Scientist: The target is a DUF2019 domain-containing protein from Pararhodobacter marinus.

Its sequence is: MVNRALSDLKPLARLSGERVRLIGAQCGRIEIEAAIVWLDNLARDHCAVEDWDRPALTGIFQQQDALHRILARVSRHHLGTVAAGLKSAEWQTRIHVALALDTLDRRAAEPYLREALARENNELAGQVLLLALARAESENVWRPQSDLDARGEPDRMKRHRPQE

The starting minibinder is: SDERYEAALDEAEDEVERLRARGASNRDIVARAFELLDDEDEDEDEEARDIRIFLFVQVISLAARR

Colleague: Every structure and binding outcome here is computed, and none is measured.

Scientist: Should I expect p.Val57Ser in the binder to boost binding?

Colleague: No, expect about the same. Binder Val57 rests against target His96, whereas serine hydrogen-bonds to target Asp65, perhaps an even trade. The starting design remains the current lead.

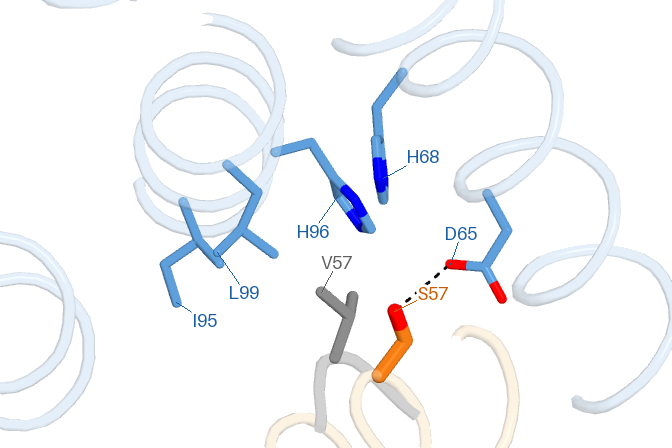
The p.Val57Ser change, old side chain gray and new orange, with target residues including Asp65 and His96 in blue. In every panel, a dashed line is a polar contact in that particular model; the discussion ignores those that don't recur across predictions.

Scientist: How would p.Arg66Lys change engagement with the target?

Colleague: Predicted engagement hardly moves. The binder's terminal arginine only grazes target Asp51, and lysine finds no lasting partner, so there seems little to lose. We keep arginine.

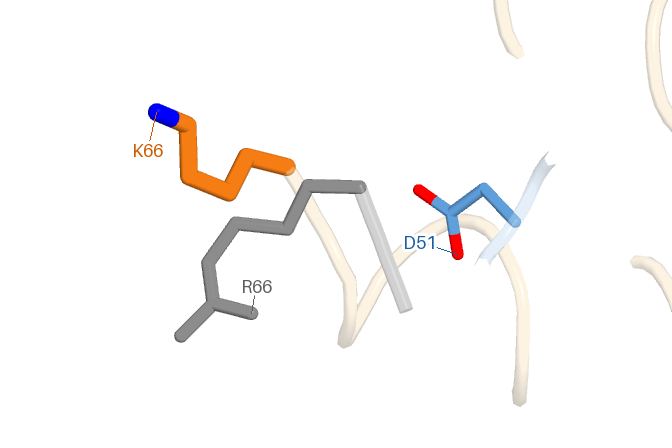
The p.Arg66Lys change beside target Asp51.

Scientist: Does p.Leu9Lys + p.Val16Ile outperform the current lead?

Colleague: No, they are predicted to perform alike, so neither change stays. In the binder's first helix, Lys9 lies against target Thr58 as leucine does, but brings positive charge near target Arg54. Neither residue at 16 makes steady contact, and the binder shifts position.

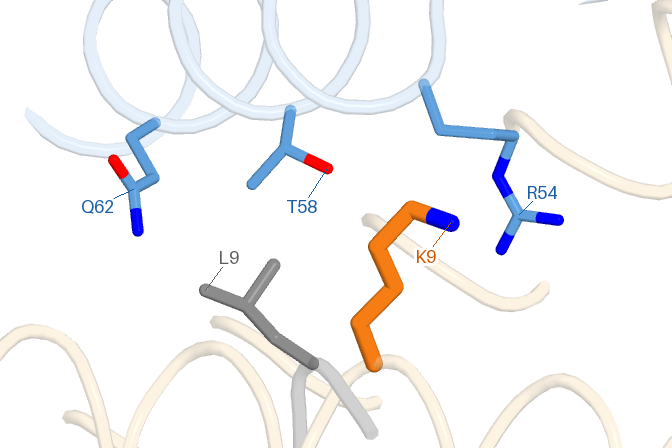
The p.Leu9Lys change with target Arg54, Thr58 and Gln62.

Scientist: How does p.Glu17Arg alter the interaction?

Colleague: The modelled interaction is essentially unaltered. Neither side chain holds on to the target from this first-helix position, which probably explains why reversing the charge matters so little. Glutamate stays.

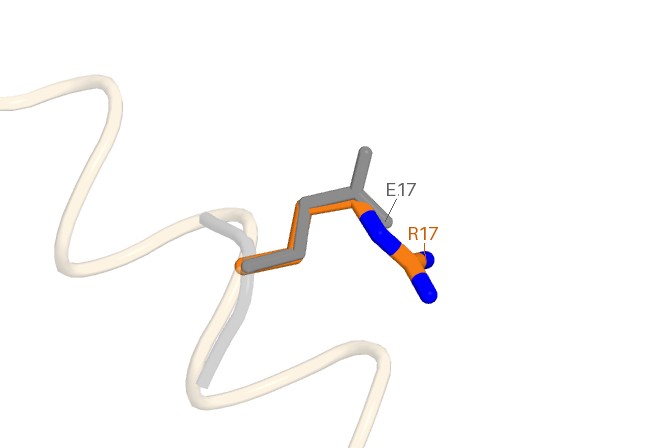
The p.Glu17Arg change, with the old binder laid onto the new pose and no target residue close enough to draw.

Scientist: Claim: p.Glu6Leu + p.Phe34Trp binds better than the current lead. Agree?

Colleague: I disagree; it is predicted to be about equal. Binder Leu6 gains contact with target Thr58. In the second helix, Phe34 touches target Leu131, while tryptophan also reaches Leu99, Ala132 and Arg135. But the binder shifts and loses polar links to target Arg69 and Arg73, possibly cancelling the gain. The pair is dropped.

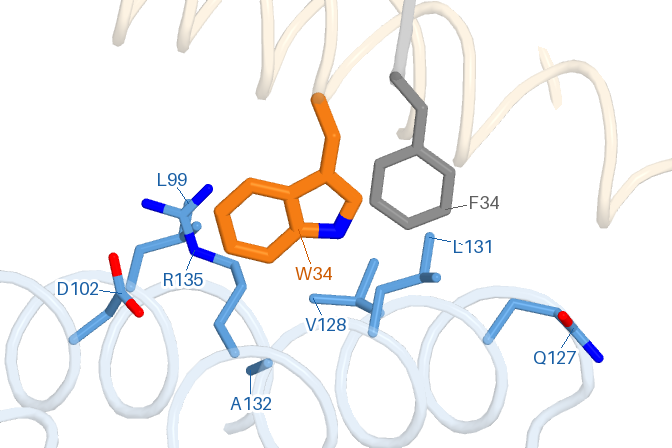
The p.Phe34Trp change among target Leu99, Leu131, Ala132 and Arg135.

Scientist: Should I expect a boost from p.Arg49Thr + p.Phe54Tyr?

Colleague: No, expect a decline, so we discard it. In the current lead's third helix, Arg49 brushes target Thr103 and Phe54 lies against target Asp65. The variant cannot be placed reliably, and I can't separate the two changes' effects.

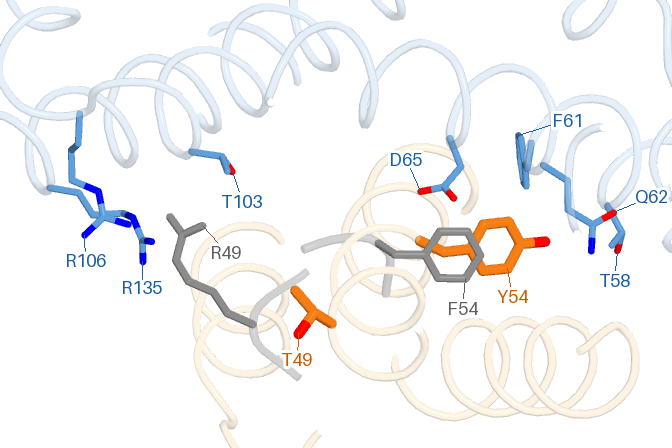
The p.Arg49Thr + p.Phe54Tyr changes with target residues including Asp65 and Thr103.

Scientist: What would p.Arg49His alone do to engagement?

Colleague: It weakens predicted engagement, and arginine stays. The binding arrangement becomes uncertain, so binder position 49 matters more than its faint contact with target Thr103 suggests. The contacts don't explain why.

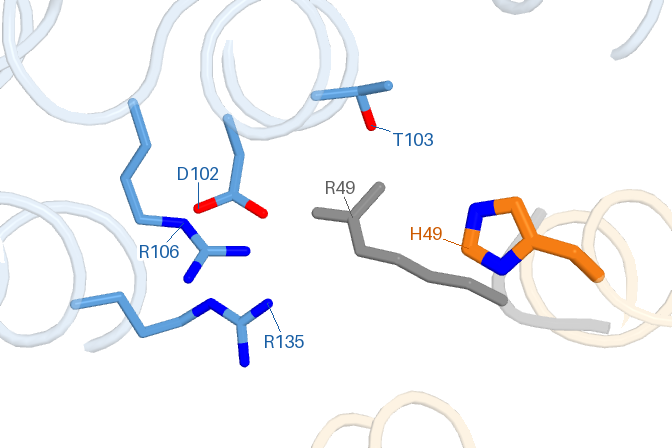
The p.Arg49His change near target Asp102, Thr103, Arg106 and Arg135.

Scientist: Does p.Glu13Lys outperform the current lead?

Colleague: No, the predictions are much alike. Binder Glu13, in the first helix, only skims target Arg54 and Thr58, and lysine makes no steady contact. Those glancing contacts seem dispensable here. The current lead stands.

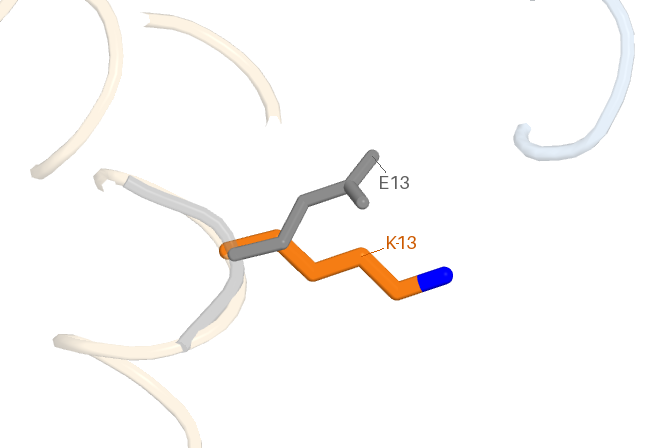
The p.Glu13Lys change, with the old binder laid onto the new pose and no target residue within drawing range.

Scientist: Tell me how p.Asn26Asp + p.Arg49Ser alters the interaction.

Colleague: The predicted interaction is diminished, with no dependable placement, so both are left behind. Binder Asn26, in the second helix, sits against target Glu123 and Leu124, and aspartate might repel that glutamate. But losing binder Arg49 could account for the decline too.

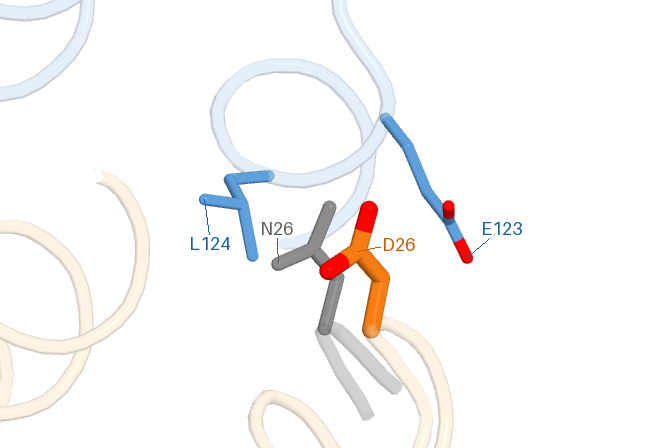
The p.Asn26Asp change beside target Glu123 and Leu124.

Scientist: Suppose I claim p.Glu46Asp + p.Arg66Lys is a better binder. Do you agree?

Colleague: No, it is computed to be about equal, and we keep neither change. Binder Glu46, in the loop before the third helix, forms salt bridges with target Arg21 and Arg73; the shorter aspartate keeps only Arg21. Binder Lys66 again has no stable partner. The binder shifts, and its Phe34 gains target Leu99 and Val128, which may compensate.

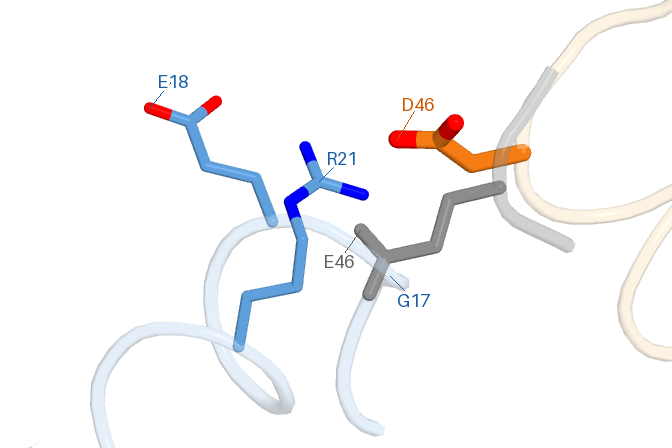
The p.Glu46Asp change near target Gly17, Glu18 and Arg21, with the old binder laid onto the new pose.

Scientist: Should I expect p.Leu37Trp + p.Val57Asp to boost binding?

Colleague: No, expect little difference. In the binder's second helix, Leu37 hardly reaches target Arg135, whereas tryptophan meets target His68 and hydrogen-bonds to Asp102. Meanwhile, binder Asp57 gives up valine's contact with target His96 and puts negative charge near target Asp65. The effects may offset each other, and the current lead stays.

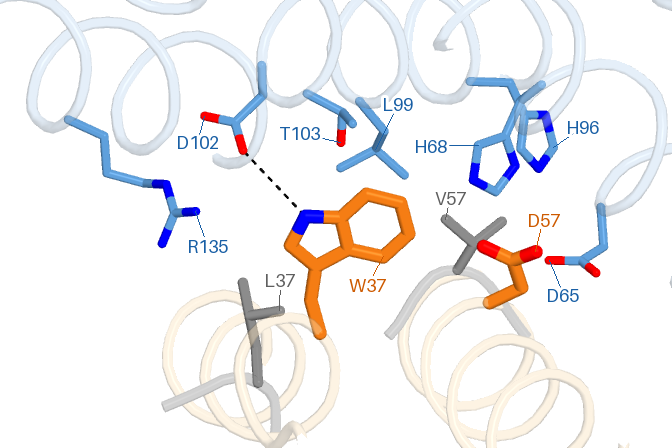
The p.Leu37Trp + p.Val57Asp changes with target residues including Asp65, His68, His96 and Asp102.

Scientist: How would p.Ile60Trp change engagement?

Colleague: It is predicted to weaken it, so isoleucine stays. Binder Ile60, in the third helix, nestles against target Leu124. With tryptophan no convincing arrangement emerges, suggesting the ring is too bulky for this hydrophobic spot.

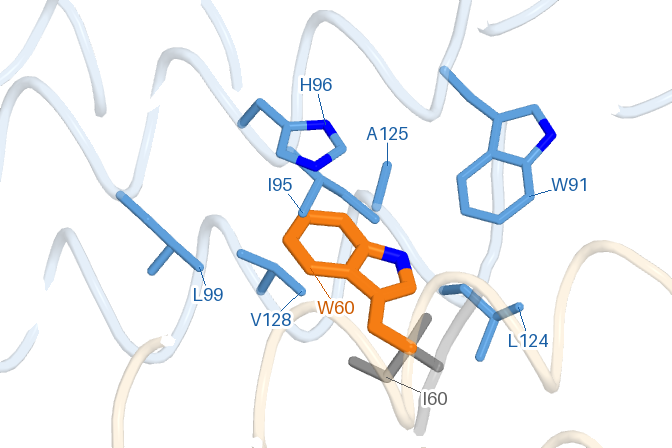
The p.Ile60Trp variant laid onto the earlier design's pose, near target Trp91, Leu124 and Val128.

Scientist: Does p.Val57Pro outperform the current lead?

Colleague: Yes, it is predicted to, and it becomes the current lead. Proline touches target His96 just as valine does. Elsewhere, the binder's first helix gains contacts with target Arg14, Thr58 and Phe61, while its Glu46 loses its salt bridges. Proline tends to bend helices and may reseat the binder, but the local contact doesn't explain the gain.

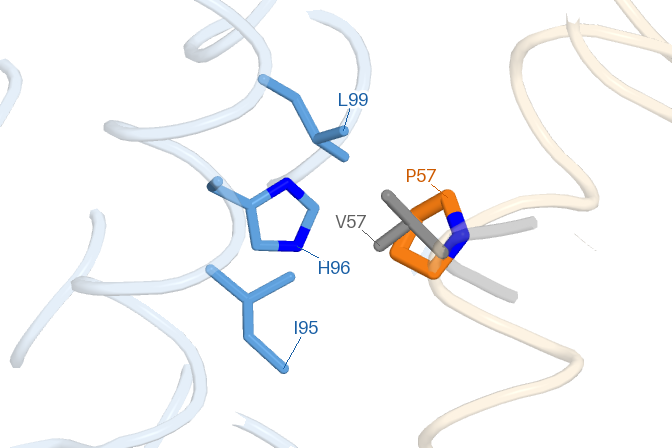
The p.Val57Pro change beside target Ile95, His96 and Leu99.

Scientist: How does p.Gln58Arg alter the interaction?

Colleague: The predicted interaction is greatly diminished, and we keep glutamine. Binder Gln58, in the third helix, lies against target Phe61, while the arginine variant has no trustworthy placement. A longer, charged side chain may fit poorly beside that ring.

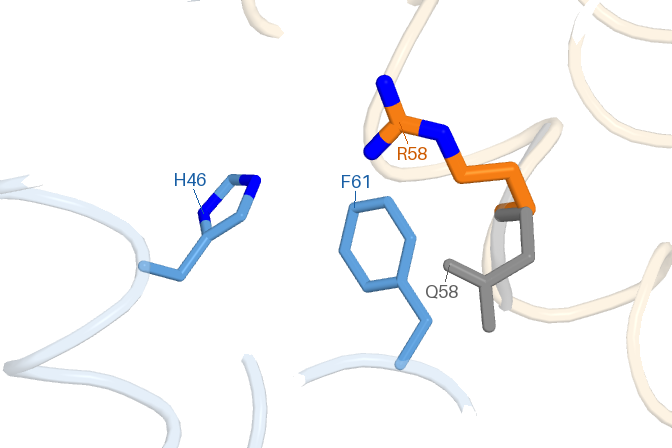
The p.Gln58Arg change with target His46 and Phe61.

Scientist: Claim: p.Ile60Val binds better than the current lead. Agree or disagree?

Colleague: Disagree; the prediction is about equal, so isoleucine stays. Binder Ile60 now touches target Trp91 and Leu124, and valine retains Leu124 as the binder shifts. This spot apparently tolerates trimming better than added bulk.

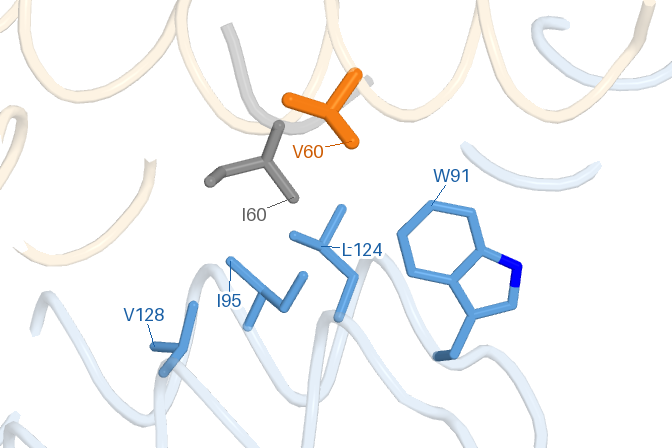
The p.Ile60Val change among target Trp91, Ile95, Leu124 and Val128.

Scientist: Should I expect p.Arg49Tyr + p.Ser61Met to boost binding?

Colleague: Yes, a boost is predicted, and this becomes the current lead. In the binder's third helix, Ser61 touches target Phe61 and hydrogen-bonds to Gln92. Methionine loses that bond but fills the space among target Phe61, Trp91, Gln92, Ile95 and His96. Binder Arg49 has no steady partner by now, and tyrosine only grazes target Arg73. The extra packing is a plausible cause, though neither change is tested alone.

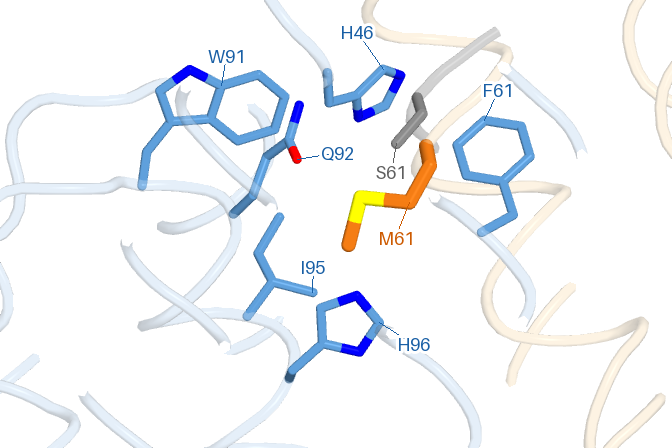
The p.Ser61Met change among target Phe61, Trp91, Gln92, Ile95 and His96.

Scientist: What would p.Ile53Val + p.Pro57Ile do to engagement?

Colleague: It strengthens predicted engagement, and both changes carry forward. Binder Ile53 leans on target Arg69, whereas valine meets His68. Binder Pro57 now touches target Leu99, and isoleucine spans both Leu99 and His96. Binder Tyr49 also gains a hydrogen bond to target Thr103. The third helix may sit more snugly, but I can't credit either change separately.

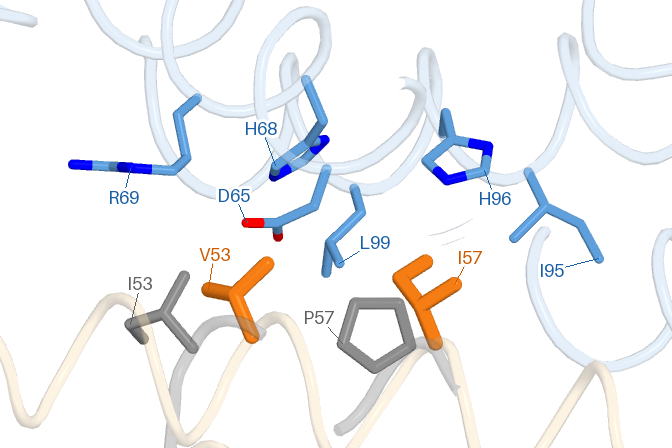
The p.Ile53Val + p.Pro57Ile changes with target residues including His68, Arg69, His96 and Leu99.

Scientist: Does p.Phe34Leu outperform the current lead?

Colleague: No, it is predicted to underperform badly, so phenylalanine stays. Binder Phe34 now covers target Leu99, Leu131, Ala132 and Arg135, while leucine scarcely reaches Leu131. The binder shifts, and its Asn26 loses target Glu123 and Leu124. Since tryptophan is tolerated in an earlier variant, this patch seems to need a large aromatic ring.

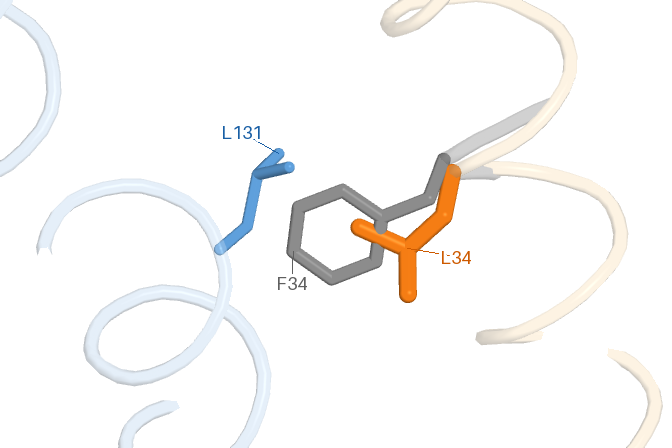
The p.Phe34Leu change beside target Leu131, with the old binder laid onto the new pose.

Scientist: Tell me how p.Met61Tyr alters the interaction.

Colleague: The predicted interaction is enhanced, making this the current lead. Binder Met61 touches target Phe61, Trp91 and Gln92. Tyrosine keeps those, adds target His46 and Gln64, and hydrogen-bonds to Gln64 and His96. A ring tipped with a hydroxyl probably suits this partly aromatic, partly polar pocket.

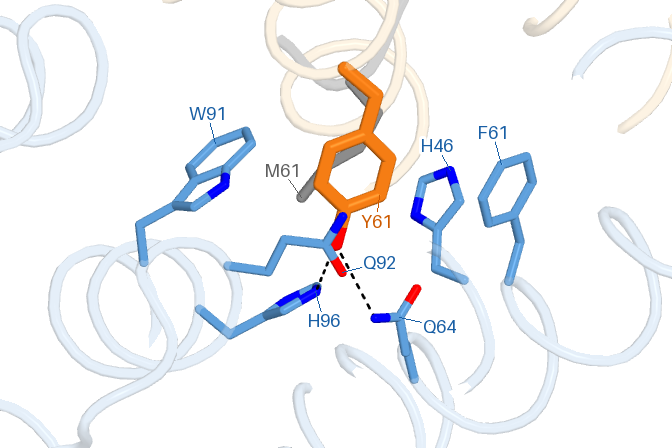
The p.Met61Tyr change among target His46, Phe61, Gln64, Trp91, Gln92 and His96.

Scientist: Which design is best overall?

Colleague: That one, which is the starting design with p.Arg49Tyr + p.Ile53Val + p.Val57Ile + p.Ser61Tyr. It is predicted to bind far better than the start, with a confidently modelled interface.

Its sequence is: SDERYEAALDEAEDEVERLRARGASNRDIVARAFELLDDEDEDEDEEAYDIRVFLFIQVIYLAARR

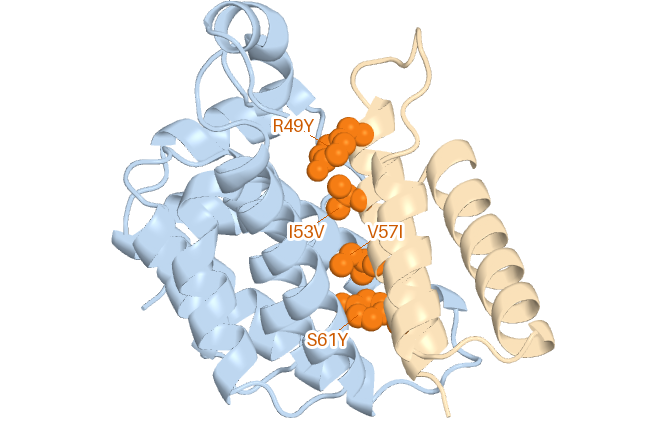
The whole final complex, target pale blue and binder pale orange, with side chains that differ from the start as orange spheres.

Scientist: So what does this target want from a binder?

Colleague: The predictions favor a closely fitted third helix, supported by the second. They favor tyrosine at binder position 61, packing and hydrogen-bonding in the pocket by target Phe61, Gln64 and His96, and a large aromatic at binder position 34, over target Leu99 and Leu131. Medium hydrophobic side chains suit binder position 60, against target Trp91 and Leu124. Binder Val53 and Ile57 work as a pair along target His68, His96 and Leu99, although position 57 tolerates varied chemistry.

Around this core, the best design keeps binder Gln58 against target Phe61, hydrogen-bonds binder Asn26 and Tyr49 to target Glu123 and Thr103, and sets acidic residues opposite target arginines. Several salt bridges come and go without a predicted penalty, and charge reversals at binder positions 13 and 17 do little.

On the binder, the predictions argue against leucine at 34, arginine at 58, tryptophan at 60 and histidine at 49. Serine and threonine at 49 are also suspect, though each appears only alongside another change.